# Fitting a nanobody to the strands of NapD

A β-sheet face offers a binder few deep pockets, and its greasy and polar groups lie side by side. On the chaperone NapD from Rhizobium, this site mixed I10, V46, V48, V76 and F77 with S12, E36, H38 and Q79. A nanobody had to cover the first group without leaving the second short of hydrogen-bond partners.

The structures and outcomes here are all model predictions, and experiments might show different effects on binding.

Target sequence: MVDAPAVWHISSAVVVAHPARAVEVAATIARFPDVEVHAVSGSKIVIVIEGERLGALGDRLIEISALAGVVSANMVFEQTMPQENTP

Starting nanobody: QVQLQESGGGLVQPGGSLRLSCAASGLTSTTVISSWYRQAPGKERELVATTISSGRSTQYADSVKGRFTISRDNAKNTVSLQMNSLKPEDTAVYYCNLNVVSGGGSESYWGQGTQVTVSS

Numbering runs sequentially along each chain, without an antibody scheme. Replacements were always in the nanobody, and each design was compared with the baseline, the best design up to that point.

## 1. S54T and R56P

With S54T and R56P in CDR2, the design scored below the baseline. Proline removed R56's salt bridge to target E36. T54 gained a hydrogen bond to target H38, but binder T30 and S53 lost theirs. Either those losses or proline's backbone constraint could have been responsible.

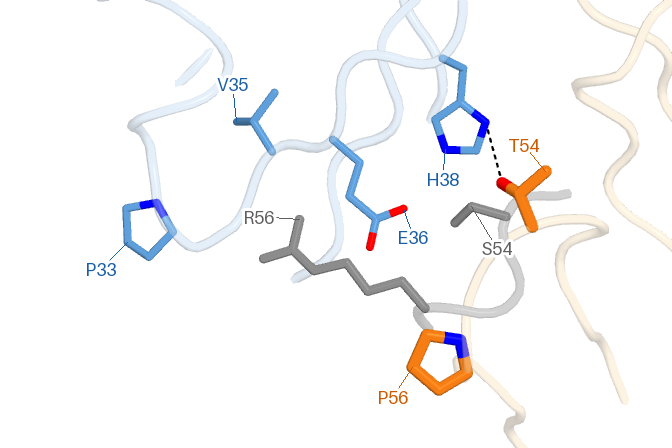
S54T and R56P near target E36 and H38, with old side chains gray, new ones orange and target residues blue. These views use one predicted model apiece and draw its polar contacts as dashes; only those that persist from model to model count as bonds in the text.

## 2. G104S and G105S

The CDR3 pair G104S and G105S scored level with the baseline and was not kept. Like the glycines, the serines only grazed the target around V76, suggesting that small polar groups had little to gain there.

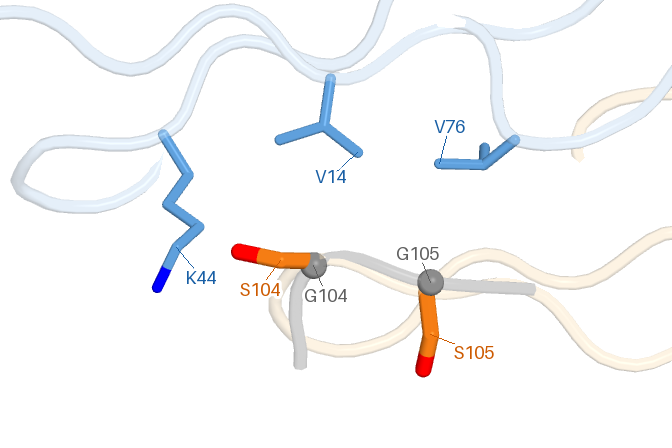
G104S and G105S with target V14, K44 and V76.

## 3. T30I and S57A

T30I in CDR1 and S57A in CDR2 together scored below the baseline. Removing the hydroxyls cost hydrogen bonds to target H38 and E50, respectively. I30 still lay against H38, while A57 met target W8 and M81. The nanobody adopted a different pose, making the effects hard to separate.

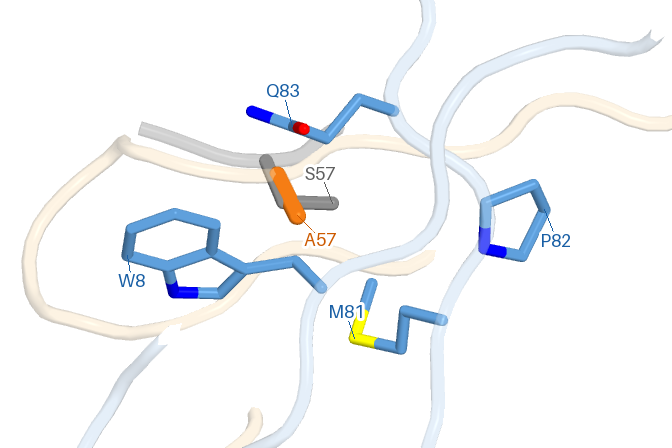
S57A near target W8 and M81, with the old binder laid onto the new pose.

## 4. N99V and V101F

Combining N99V and V101F in CDR3 gave a design that scored far below the baseline. N99 had hydrogen-bonded to target S12 and rested on F77, while V101 had covered target V46 and V76. No reliable pose emerged, so a lost polar partner and an oversized ring remained only possible explanations.

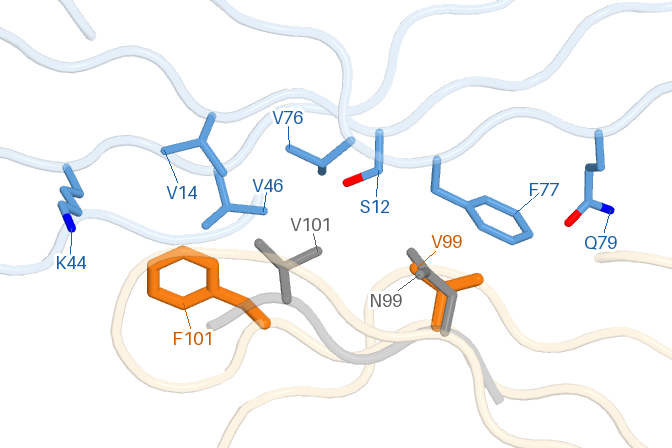
N99V and V101F with target S12, V46, V76 and F77.

## 5. V32L and S106G

V32L in CDR1, paired with S106G in CDR3, scored far below the baseline. Leucine reached beyond target H38 to S12, V46 and V48, but glycine gave up S106's hydrogen bond to the backbone of target V76. Binder T30's bond to H38 and R56's salt bridge also vanished. Wider hydrophobic coverage apparently could not compensate.

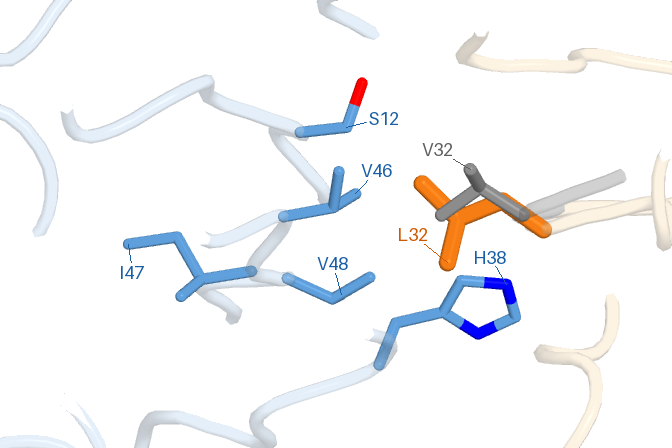
V32L among target S12, H38, V46 and V48.

## 6. G103L and S108F

The CDR3 replacements G103L and S108F scored far below the baseline. Both enlarged slight contacts: L103 met target S41 and K44, with a backbone hydrogen bond to the latter, and F108 settled against target F77. Binder T50 lost touch with target I10, but the contacts did not explain so large a drop.

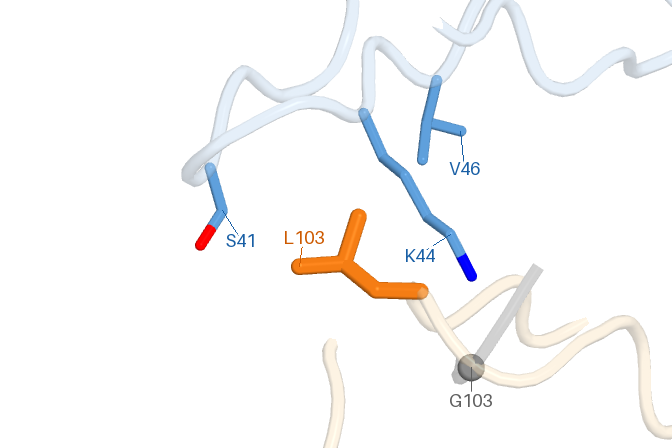
G103L beside target S41 and K44, with the old binder laid onto the new pose.

## 7. I52T and G104L

I52T in CDR2 and G104L in CDR3 scored above the baseline, and both were carried forward. Threonine kept isoleucine's contact with target V48 and added a hydrogen bond to E36, while binder R56's salt bridge to E36 disappeared. Leucine reached target V16, which glycine had not. Each suited its surroundings, but neither could be credited alone.

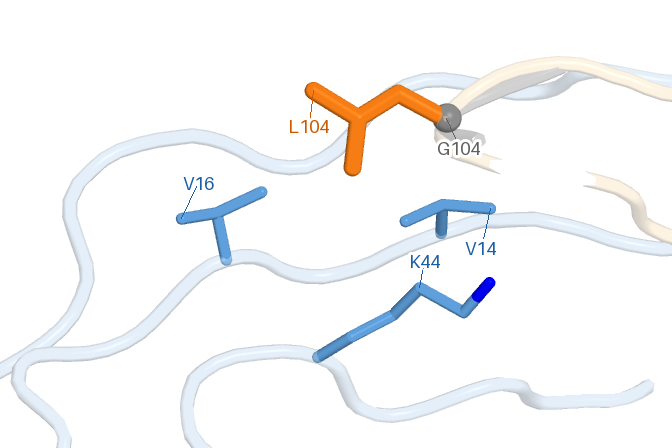
G104L near target V14, V16 and K44.

## 8. G105W and S106M

With G105W and S106M in CDR3, the design scored far below the baseline. The original residues lay by target V76, with S106 bonded to its backbone. The new complex could not be placed with confidence; added bulk or the missing hydroxyl may have disrupted that close approach.

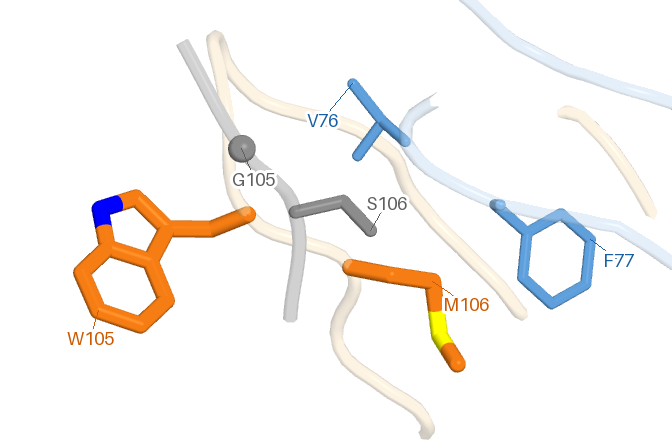
G105W and S106M with target V76 and F77.

## 9. V101I

On its own, V101I in CDR3 scored below the baseline. Isoleucine kept valine's contact with target V46 and added V14, so the contacts offered no clear explanation. Perhaps the space suited nothing larger than valine, which would also fit the earlier phenylalanine design.

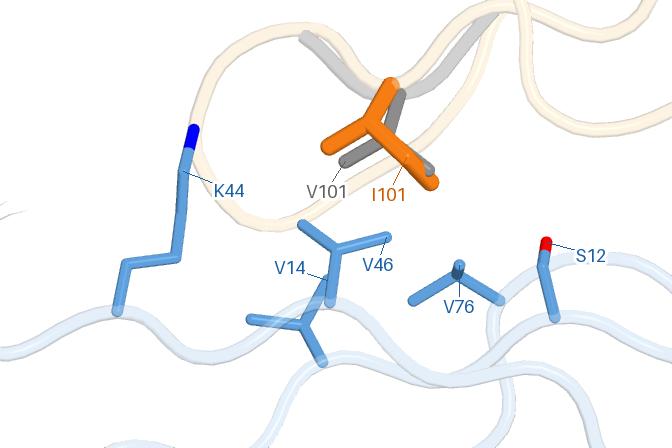
V101I among target V14, V46 and V76.

## 10. S57T

The single CDR2 replacement S57T scored above the baseline and was retained. Serine had hydrogen-bonded to target E50. Threonine instead bonded to target E36 through both side chain and backbone, and lay against V48. Its hydroxyl and methyl probably matched this boundary between acidic and greasy surface.

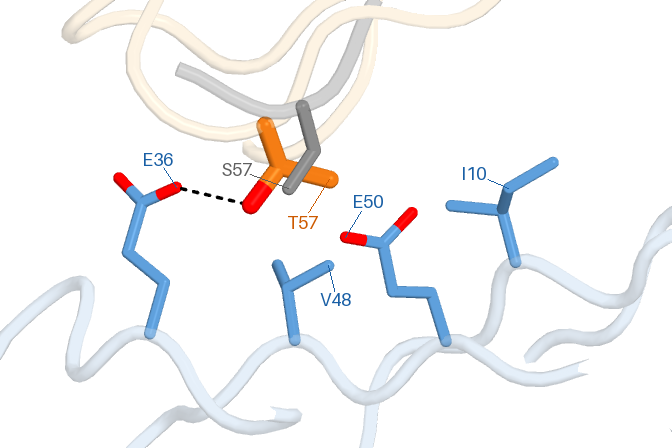
S57T with target E36, V48 and E50.

## 11. Q59F and S108R

Q59F in CDR2 with S108R in CDR3 scored far below the baseline. Phenylalanine stayed against target W8 and met M81, but lost glutamine's contact with I10 and hydrogen bond to E50. R108 reached target F77 and bonded to Q79, while binder T52 lost its bond to E36. Disturbing CDR2's polar contacts may have outweighed the gains.

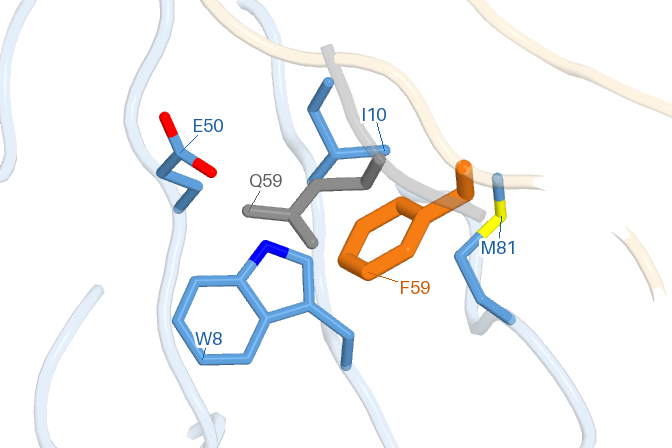
Q59F with target W8, I10, E50 and M81.

## 12. I33L and S102A

Together, I33L in CDR1 and S102A in CDR3 scored far below the baseline. Leucine kept target F77 but traded V48 for I10 and Q79, and binder S35's hydrogen bond to Q79 was lost, as was T30's to H38. A102 gave up only a faint contact with target K44. The altered branching at 33 was a plausible but unproven cause.

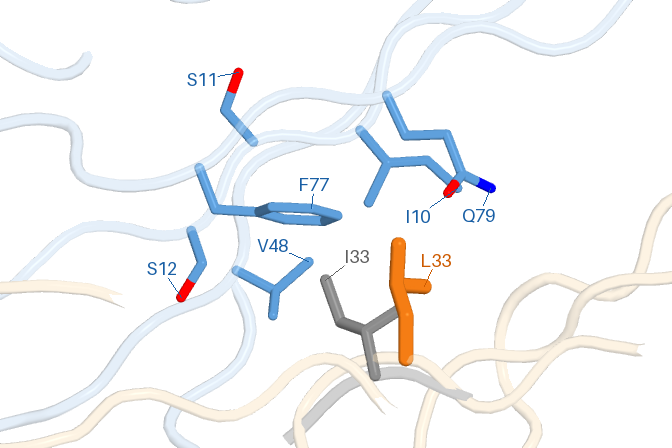
I33L among target I10, V48, F77 and Q79.

## 13. S54I and S108A

S54I in CDR2 and S108A in CDR3 gave a design scoring far below the baseline. Isoleucine lay against target E36 and H38 but could not replace serine's hydrogen bond to the carboxylate. A108 lost its slight contact with target F77. Binder R56 regained its salt bridge, yet T30 and Y37 lost their bonds to target H38 and Q79.

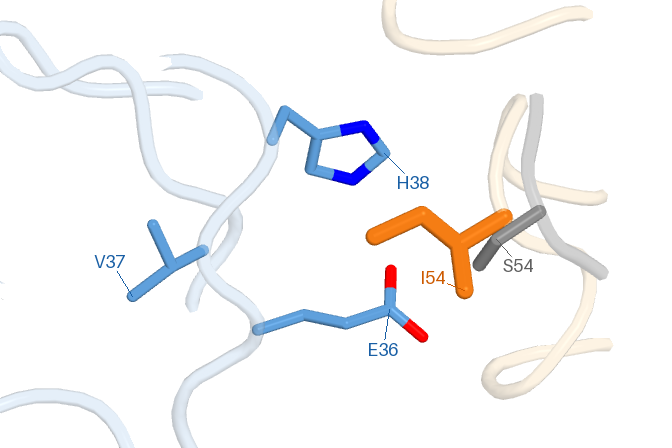
S54I beside target E36 and H38.

## 14. G103E

G103E in CDR3 scored about even with the baseline and was not adopted. In this baseline, glycine's backbone bonded to target K44. Glutamate merely brushed that lysine and formed no salt bridge, so nearby opposite charges brought no evident benefit.

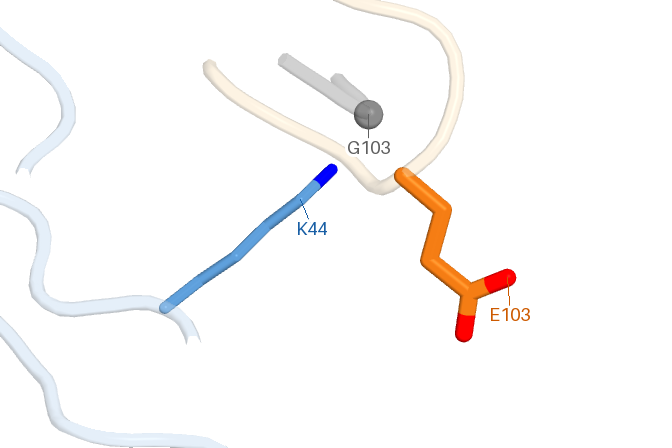
G103E near target K44.

## 15. L104R and S106Y

The CDR3 combination L104R and S106Y scored far below the baseline. L104 had only skimmed target V14, V16, K44 and V76, a mostly nonpolar patch, and arginine found no lasting partner. Tyrosine covered target V76 and F77 but lost serine's hydrogen bond to the V76 backbone.

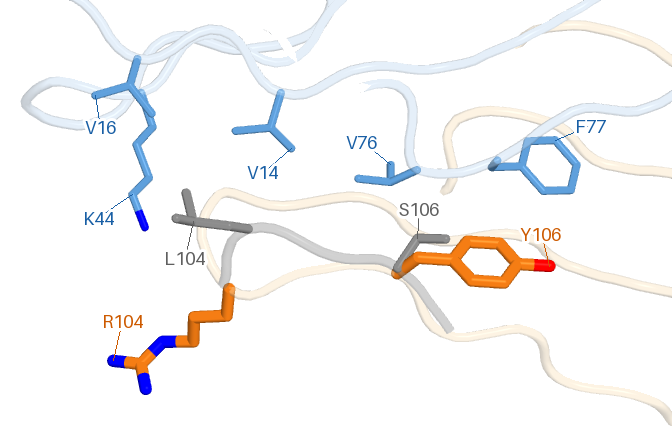
L104R and S106Y with target V14, V16, K44, V76 and F77.

## 16. N99V

Tested alone, N99V in CDR3 scored far below the baseline. Valine still touched target F77 but could not hydrogen-bond to S12, and binder V32 and I33 slipped off target V46 and V48. The asparagine amide probably both satisfied S12 and helped position the neighbouring loop.

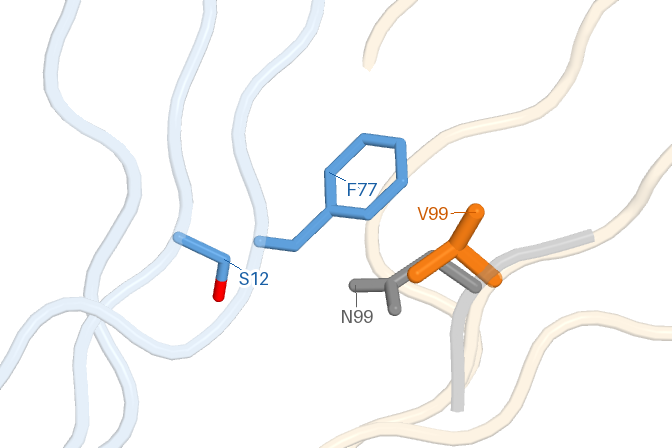
N99V with target S12 and F77.

## 17. T31P and S108T

T31P in CDR1 and S108T in CDR3 scored above the baseline, and both were kept. Proline, like threonine, hardly met target H38, while T108 made firmer contact with target F77. Binder V32 and I33 gained target S12 and I10, although T30's bond to H38 became a simple contact. Proline may have steadied CDR1, or the added methyl may have helped.

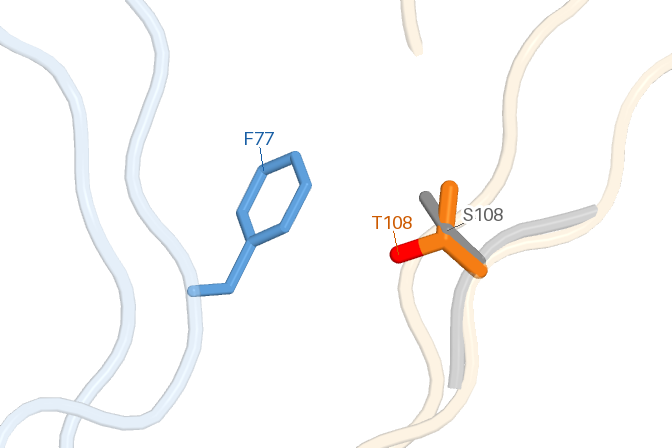
S108T beside target F77.

## 18. T50L and L104V

With T50L in CDR2 and L104V in CDR3, the design scored below the baseline. Leucine preserved contact with target I10 and M81 but lay against Q79 without threonine's hydrogen bond. V104 remained peripheral, as L104 had been, making the lost hydroxyl the likelier cause.

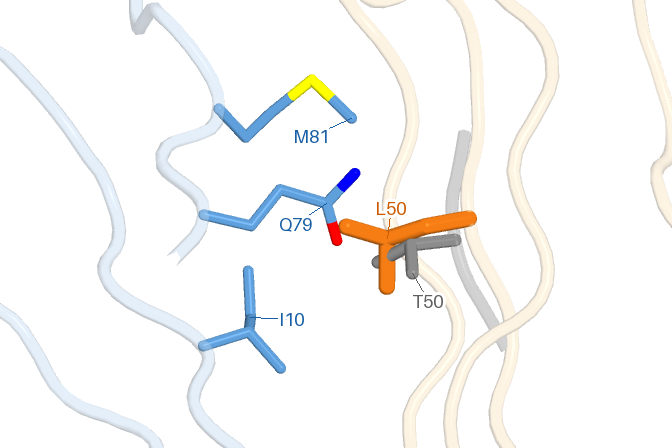
T50L with target I10, Q79 and M81.

## 19. S54G and S106V

S54G in CDR2 plus S106V in CDR3 scored far below the baseline. Glycine forfeited the hydrogen bond to target E36, and valine touched target V76 and F77 without bonding to the V76 backbone. Binder I33 also withdrew from target I10, S11 and S12. Either missing hydroxyl could have loosened the fit.

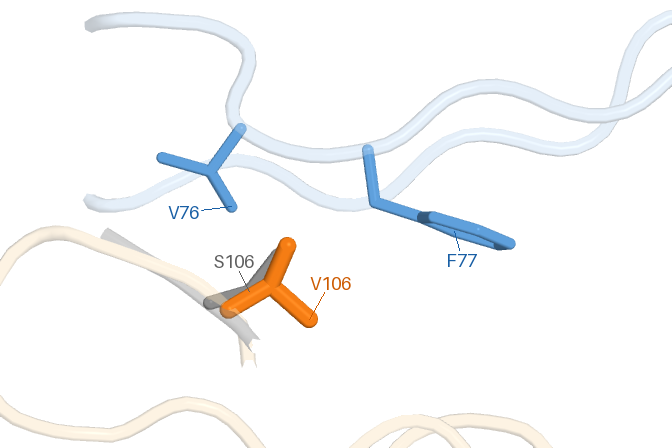
S106V with target V76 and F77.

## The resulting nanobody

Design 17 was the best overall, carrying T31P, I52T, S57T, G104L and S108T. It scored far above the starting nanobody, and its interface was predicted with confidence.

Final sequence: QVQLQESGGGLVQPGGSLRLSCAASGLTSTPVISSWYRQAPGKERELVATTTSSGRTTQYADSVKGRFTISRDNAKNTVSLQMNSLKPEDTAVYYCNLNVVSGLGSETYWGQGTQVTVSS

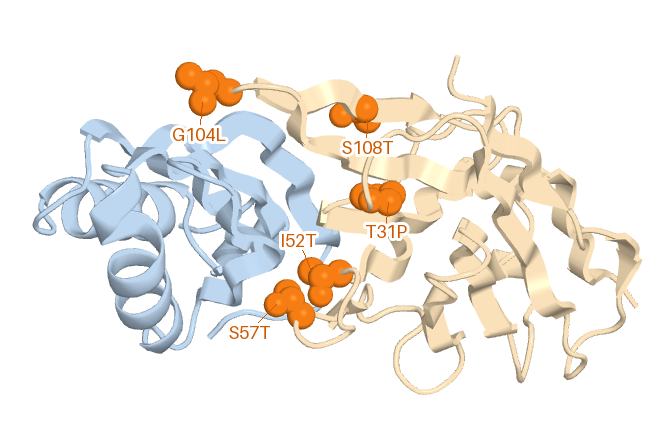
The final complex, with the target pale blue, the binder pale orange and side chains differing from the start as orange spheres.

## What NapD wants from a binder

The predictions favored compact side chains that combined hydrogen bonding with modest hydrophobic cover. In CDR2, that meant threonines at 52 and 57 spanning target E36 and V48, with S54 also bonding to E36 and S53 to H38. Binder S35, Y37 and T50 supplied hydroxyls to target Q79, and Q59 bonded to target E50 while covering W8.

In CDR3, the models favored N99 facing target S12 and S106 facing the V76 backbone. Every design that replaced either scored far below its baseline, though only N99V was tested alone. Binder V32, I33 and V101 provided branched hydrophobic cover for the central strands, L47 covered target Q79 to M81, and T108 met F77. P31 and L104 were favored only as members of pairs.

The predictions argued against trading hydrogen-bonding groups for purely greasy ones, enlarging V101, or crowding CDR3 with aromatic rings. Added charges showed no benefit, and extra contacts alone were a poor guide to predicted binding.